Client: The target is the cupin domain-containing (S)-ureidoglycine aminohydrolase protein from Alphaproteobacteria, or possibly one domain of it. The site takes in a hydrophobic N-terminal helix, a loop rich in prolines and aromatics, some strand residues and the C-terminal tail.

The target sequence is: MEIARLLHTFAGPLMALAGTMPSWRRPSAPPPPLLAGPVERTHDFPAVQPKETPYWPERSHILSGKPEQSATYIYKSPDGLFAAGIWTCQPGKFRIDFGRAEFIQLIEGVVTVTDAEGVSKTYRAGDAFVTPAGFSGTWDVVEPVKKHFTWYGPEPVW

The starting design, an 86-residue minibinder with four helices, is: SLSPEDLREAKEMLATLKRLKAFIIKNMPGISFEAKEILQQLINNLEYLIAEGEDDEDVEEAIQDLLEQMFGNPDLQEAIRRFLAQ

The predicted pose of the binder on its target:
Amino acid sequence: MEIARLLHTFAGPLMALAGTMPSWRRPSAPPPPLLAGPVERTHDFPAVQPKETPYWPERSHILSGKPEQSATYIYKSPDGLFAAGIWTCQPGKFRIDFGRAEFIQLIEGVVTVTDAEGVSKTYRAGDAFVTPAGFSGTWDVVEPVKKHFTWYGPEPVW
Amino acid sequence: SLSPEDLREAKEMLATLKRLKAFIIKNMPGISFEAKEILQQLINNLEYLIAEGEDDEDVEEAIQDLLEQMFGNPDLQEAIRRFLAQ
């Protein structure tokens, strides 16, 4: 796809959205429940991750490789303080900061995690670990990673 | 590789999205996590494309998908409307 076509395709809708969308065309709020809310049910982790739009770390954080990433959120709590999901990353090395404590079960691949003091540990498929809130360091994805994760905490400052 | 004009247009889009982000941080601190992720991924993917300087179909397709997600997200729709009205 030509990047020029992409840029021109979306410039017009951006301007039109701001100038032409009256409030009555917005989705209305759902009606309040008349009784107690719906029954809470379990949320399955699928054996195969759904197709997701890939993304990359902030460019200044990429130290080597092409760490193409994806995320599938299986569950997010209504208060936004807890989530669980699937994350993947292709080989590459990048800086990463964890604003929330995160439990990680590595399903596939190999990653070397280096903390702010330069201490490194290598994790493989089957390993589990925790990155506490405030962890700052690098991830070196040696073999393509798939992880199941949960995180807990207030939303990091953007 | 990207033409000089394509590269300039990509940089202009990136600059506009960064100004939108700054506007949201100042004026809309309660915007959803999903809205923040869409905008941040779009910024990051554009920065990646510009830095590589290559015609990368996978990156361009991801940018297109994120633009579609942005225009489908009610919080980002509202942010864009307010940003452009100032």

How should I read the comparisons?

Consultant: Every verdict on binding comes from assessing a predicted interface, so structures and outcomes alike are computed rather than measured. Each mutant is made from, and compared with, the best design so far, which we call the baseline.

Client: What does E47W do? Glu47, on binder helix 2, only grazes target Glu58 and Arg59.

Consultant: It is predicted to be very harmful. The mutant has no reliable placement on the target, so its contacts cannot be read. Perhaps the bulky indole does not fit beside this loop.

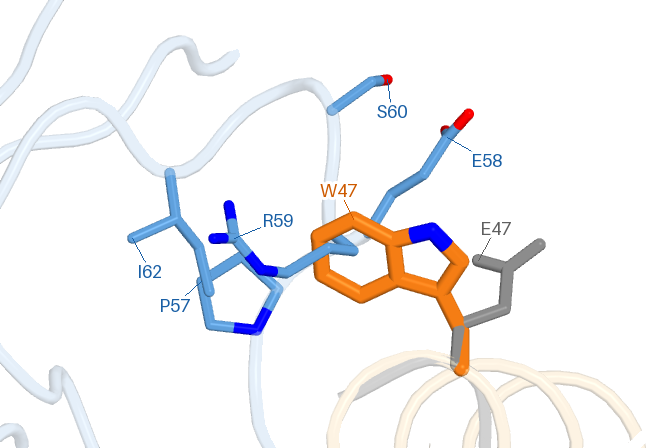
E47W is overlaid on the baseline pose near target Glu58 and Arg59, with the old side chain gray, the new one orange and target residues blue. Only one of the repeated predictions is pictured each time, with dashes for its possible hydrogen bonds; the text counts only contacts that most of the models share.

Client: And Y48S? Binder Tyr48 rests against target Trp56 and Ile62.

Consultant: This too is predicted to be very harmful, leaving no trustworthy complex. Serine is far too small to cover the same nonpolar surface, which suggests that the aromatic ring helps anchor helix 2.

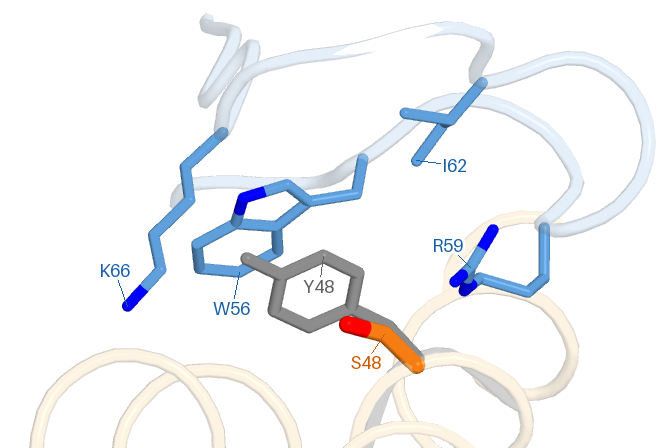
Y48S is overlaid on the baseline pose near target Trp56 and Ile62.

Client: On binder helix 1, Ile24 lies against target Trp158. What about I24W?

Consultant: The prediction is that it is harmful. The new tryptophan still meets Trp158, but the binder shifts. Its Gln40 loses a hydrogen bond to Trp158, and its Asp6 and Glu68 lose touch with target Ile3 and Phe10. The larger ring probably makes room at the expense of contacts elsewhere.

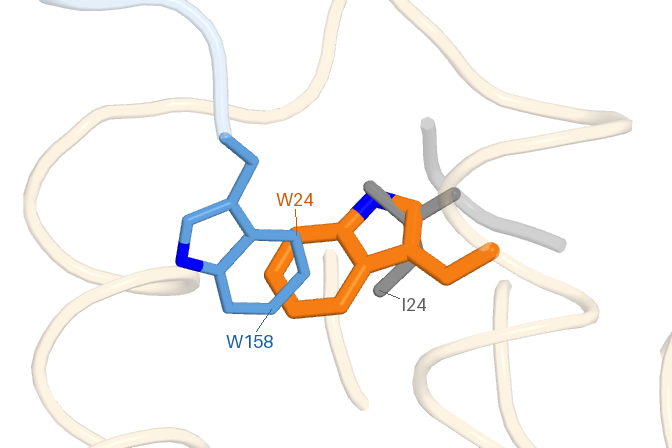
I24W is shown with target Trp158.

Client: How does E60D fare? Glu60, on binder helix 3, contacts target Met1.

Consultant: Shortening it is predicted to be harmful. Aspartate keeps both the charge and the Met1 contact. Elsewhere, binder Asp65 gains a hydrogen bond to target Thr53, while binder Arg81 leaves target Ala18. These changes do not clearly explain the result.

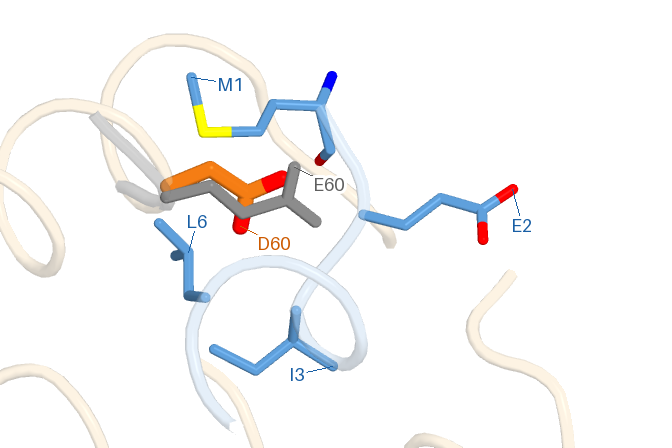
E60D is shown with target Met1, Glu2, Ile3 and Leu6.

Client: What about L49M, where Leu49 of binder helix 2 touches target Ile3?

Consultant: Though conservative, the swap is predicted to be very harmful. No dependable pose emerges. Methionine's longer chain might disturb local packing, but there are no contacts to check that against. The starting design remains the baseline.

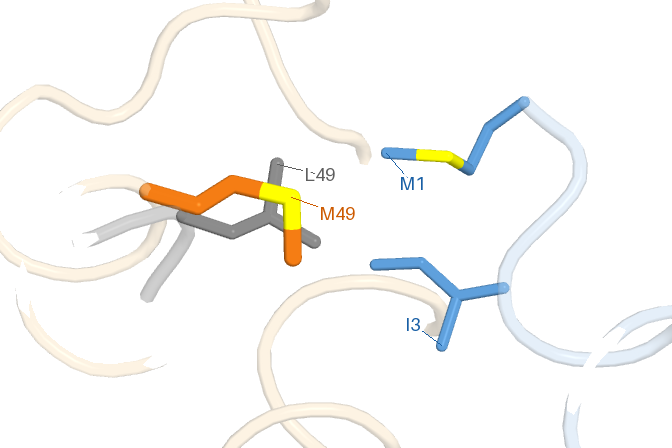
L49M is shown with target Met1 and Ile3.

Client: Leu67, on binder helix 3, sits against target Phe10. What does L67I do?

Consultant: It is predicted to be helpful, and this mutant becomes the baseline. Ile67 contacts target Leu6 instead. Binder Glu68 lets go of target Phe10, and binder Phe71 of target Pro13 and Leu17. Branching closer to the backbone may suit this face of the target helix, although the contacts alone do not account for the gain.

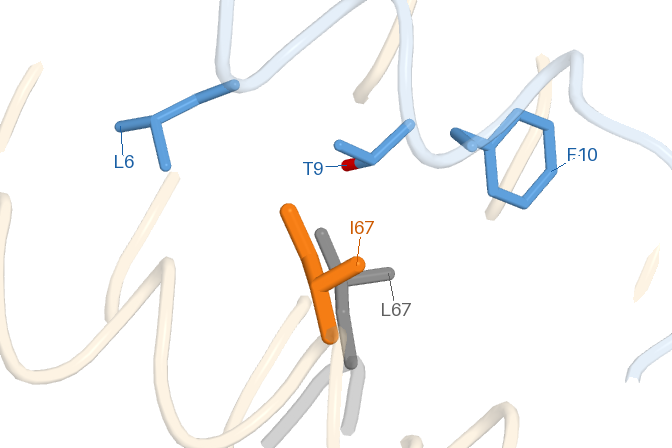
L67I is shown with target Leu6, Thr9 and Phe10.

Client: And Q41R? Gln41, on binder helix 2, leans on target Tyr55.

Consultant: Arginine is predicted to be helpful here, so it joins Ile67 in the baseline. It keeps the Tyr55 contact, binder Glu37 gains a hydrogen bond to target Tyr73, and binder Phe71 recovers target Pro13 and Leu17. A long side chain ending in a flat, positive group often pairs well with an aromatic ring, which may be the advantage.

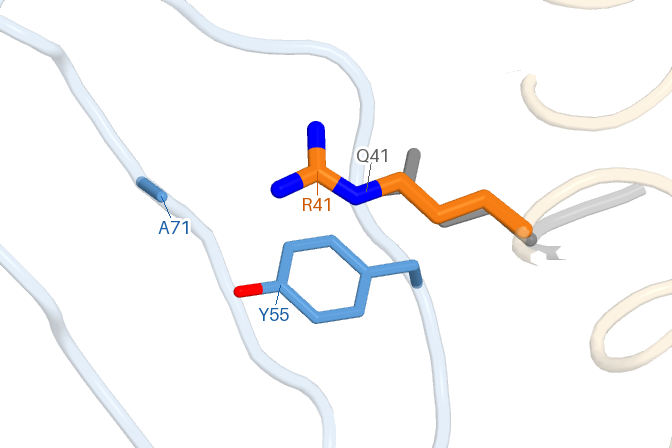
Q41R is shown with target Tyr55 and Ala71.

Client: What happens with N45L? Asn45, on binder helix 2, hydrogen-bonds to the backbone of target Pro54 and Trp56, and nestles against Tyr55 and Trp56.

Consultant: That mutation is predicted to be very harmful. Leucine still touches Trp56, but its side chain cannot form those hydrogen bonds, which is probably the main cost. The binder also loses contacts with target Tyr73 and Pro57, and its Glu47 and Asp58 approach like charges on target Glu58 and Glu68. A new salt bridge from binder Glu52 to target Arg59 evidently does not compensate.

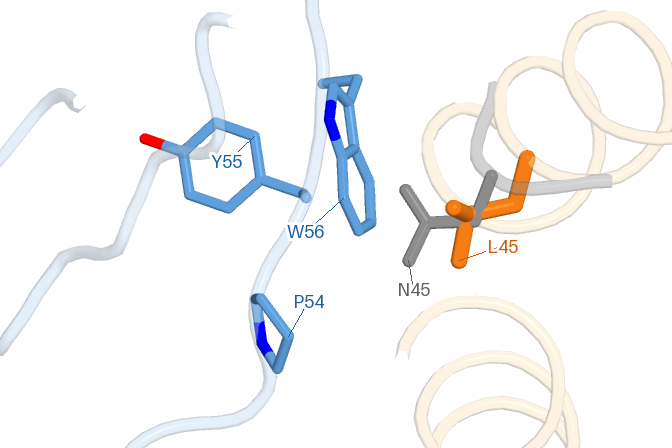
N45L is shown with target Pro54, Tyr55 and Trp56.

Client: Gln64, on binder helix 3, contacts target Leu6. How about Q64E?

Consultant: It is predicted to be harmless but brings no gain, so the baseline keeps glutamine. Glutamate maintains the Leu6 contact, presumably because its shape is so similar.

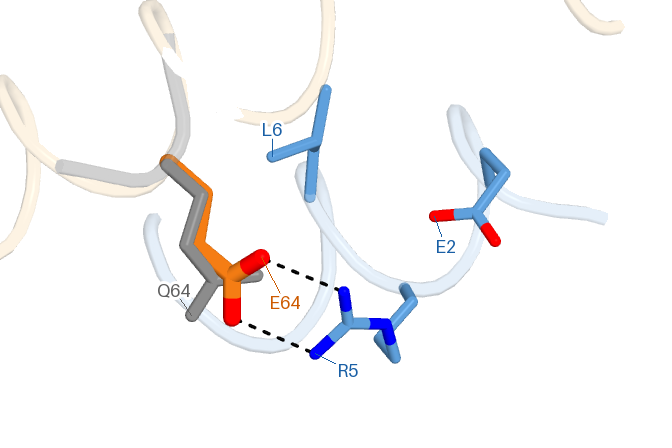
Q64E is shown with target Glu2, Arg5 and Leu6.

Client: What does L49S do at the binder leucine that touches target Ile3?

Consultant: Serine is predicted to be harmless, and the baseline stands. It makes no lasting target contact, and binder Asp6 and Leu17 part from target Ile3 and Phe10. Leucine's contact thus looks dispensable. The trouble with methionine more likely lay in what it added, though that mutant came from an earlier baseline.

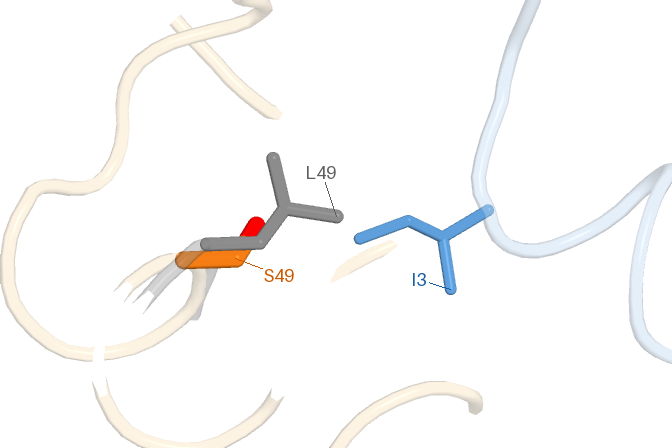
L49S is shown with target Ile3.

Client: And D58H? Asp58, on binder helix 3, has no consistent partner on the target.

Consultant: This one is predicted to be helpful and is carried into the baseline. His58 lies against target Trp56 and Glu68 and hydrogen-bonds to the latter. Binder Glu9 also gains a hydrogen bond to the backbone of target Ala4. The likely benefit is that a negative charge near a target glutamate gives way to a ring that can both pack and donate a hydrogen bond.

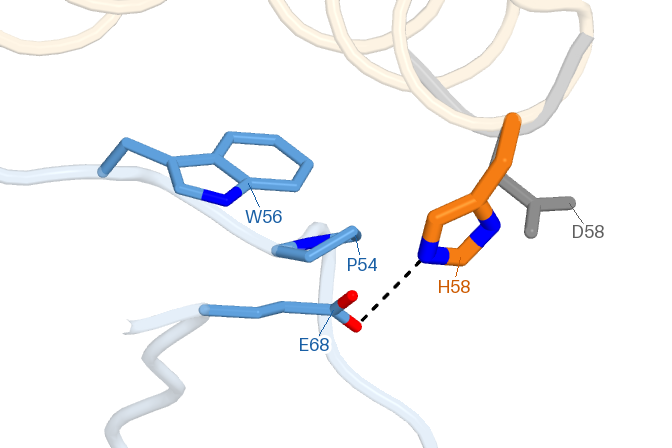
D58H is shown with target Pro54, Trp56 and Glu68.

Client: Phe33, on binder helix 2, meets target Trp151 and Glu155. What about F33Q?

Consultant: Losing the ring is predicted to be harmless, with no advantage to carry forward. Glutamine retains only the Glu155 contact. The bond to target Ala4 disappears, as do the contacts of binder Met13 and Glu60 with target Leu6 and Met1. Covering Trp151 appears to be optional.

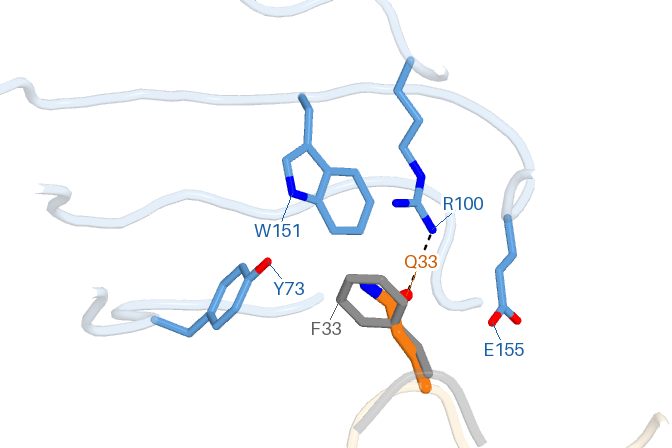
F33Q is shown with target Tyr73, Arg100, Trp151 and Glu155.

Client: How does L39M compare? Leu39, on binder helix 2, is in contact with target Trp158.

Consultant: It is predicted to be harmless, about level with the baseline, which stays. Methionine still reaches Trp158, although the Ala4 bond and binder Met13's contact with target Leu6 drop out. A flexible hydrophobic chain of similar size seems to serve equally well.

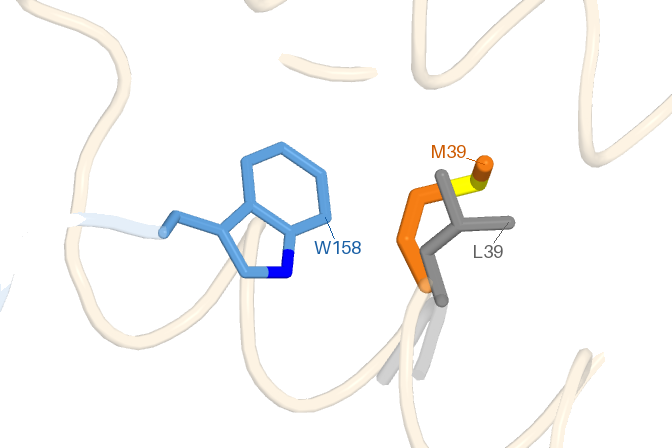
L39M is shown with target Trp158.

Client: What about E52H? Glu52, on binder helix 2, makes no regular target contact.

Consultant: Histidine there is predicted to be harmful. It just brushes target Arg59, and the same Ala4 and Leu6 contacts go. Since harmless mutants lose those too, a likelier cause is the removal of a negative charge near Arg59.

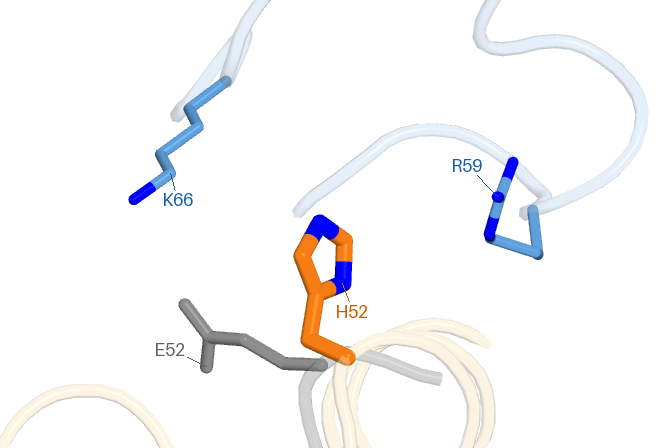
E52H is shown with target Arg59 and Lys66.

Client: Next door, binder Ala51 touches target Arg59. What does A51G do?

Consultant: The change is predicted to be harmless, and it is not adopted. The glycine backbone hydrogen-bonds to Arg59, and binder Glu52 forms a salt bridge with it, while contacts with target Met1, Ala4 and Leu6 are lost. The polar gains may offset those losses and glycine's poor helix propensity.

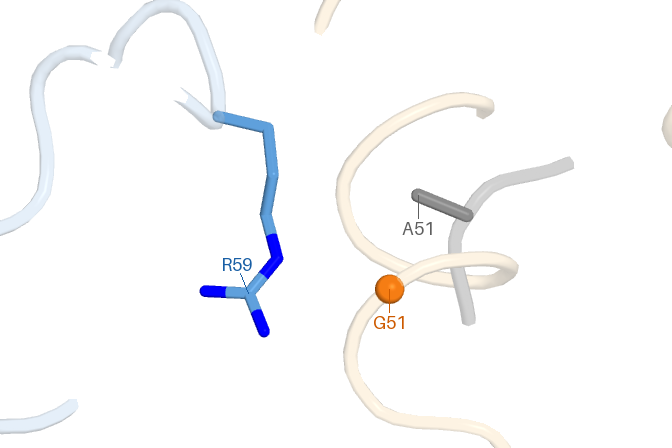
A51G is shown with target Arg59.

Client: And F71E? Phe71, on binder helix 3, sits among target Phe10, Pro13, Leu14 and Leu17.

Consultant: Even this drastic swap is predicted to be harmless, though the baseline keeps phenylalanine. Glutamate gives up that packing and merely skims target Thr9. The contacts do not explain why this costs so little.

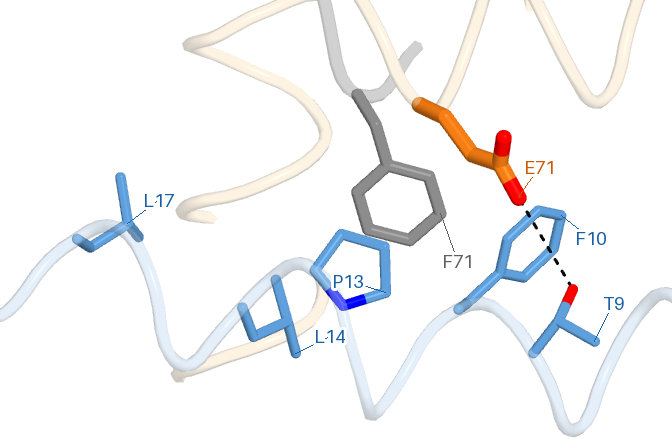
F71E is shown with target Thr9, Phe10, Pro13, Leu14 and Leu17.

Client: Leu84, on binder helix 4, rests on target Leu14. How does L84Q fare?

Consultant: It is predicted to be harmless, leaving the baseline unchanged. Glutamine finds no stable partner, and binder Glu9 loses its contacts with target Ala4 and Leu7. This end of helix 4 probably contributes little.

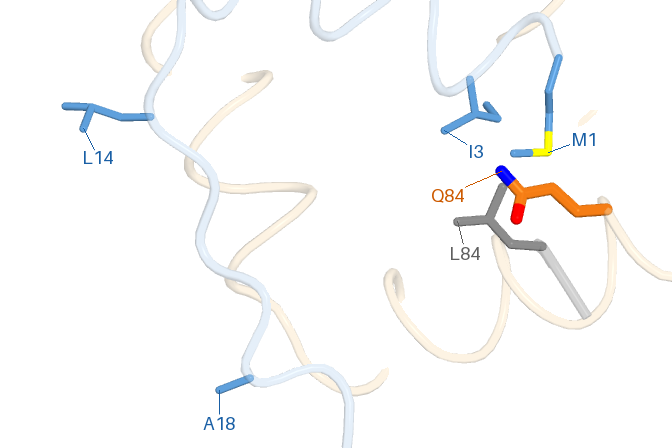
L84Q is shown with target Met1, Ile3, Leu14 and Ala18.

Client: Which design ranks highest overall?

Consultant: The one carrying L67I, Q41R and D58H. It is predicted to be far better than the start, with a confidently modelled interface.

Its sequence is: SLSPEDLREAKEMLATLKRLKAFIIKNMPGISFEAKEILQRLINNLEYLIAEGEDDEHVEEAIQDLIEQMFGNPDLQEAIRRFLAQ

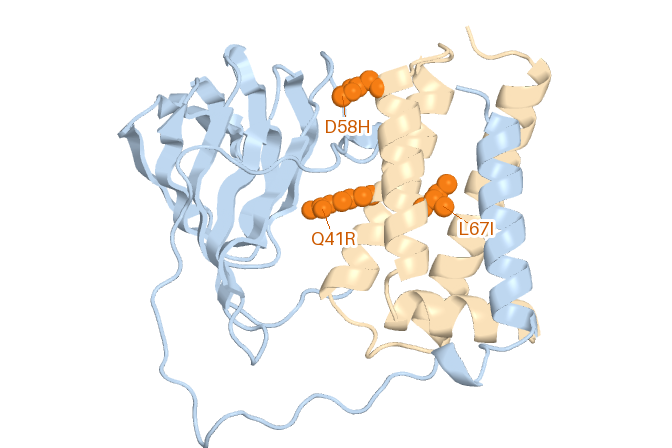
The whole final complex is shown with the target pale blue, the binder pale orange, and the Q41R, D58H and L67I side chains as orange spheres.

Client: So what does this target want from a binder?

Consultant: The predictions favor a close fit to the target loop around Pro54, Tyr55 and Trp56. On the binder, that means Asn45 to hydrogen-bond to the loop's backbone, an aromatic Tyr48 against Trp56 and Ile62, Arg41 on Tyr55, and His58 between target Trp56 and Glu68. Away from the loop, they favor medium-sized hydrophobic side chains: isoleucine at binder position 67 against target Leu6, and isoleucine at 24 with leucine or methionine at 39 around target Trp158. Glutamate is preferred over histidine at binder position 52 and over aspartate at 60.

They argue against tryptophan at binder positions 24 and 47, methionine at 49, and stripping away the amide at 45 or the ring at 48. Binder positions 33, 51, 64, 71 and 84 look more forgiving, though each judgment rests on a single substitution. Phe71 in particular shows that a residue can touch much of the target yet matter little to predicted binding.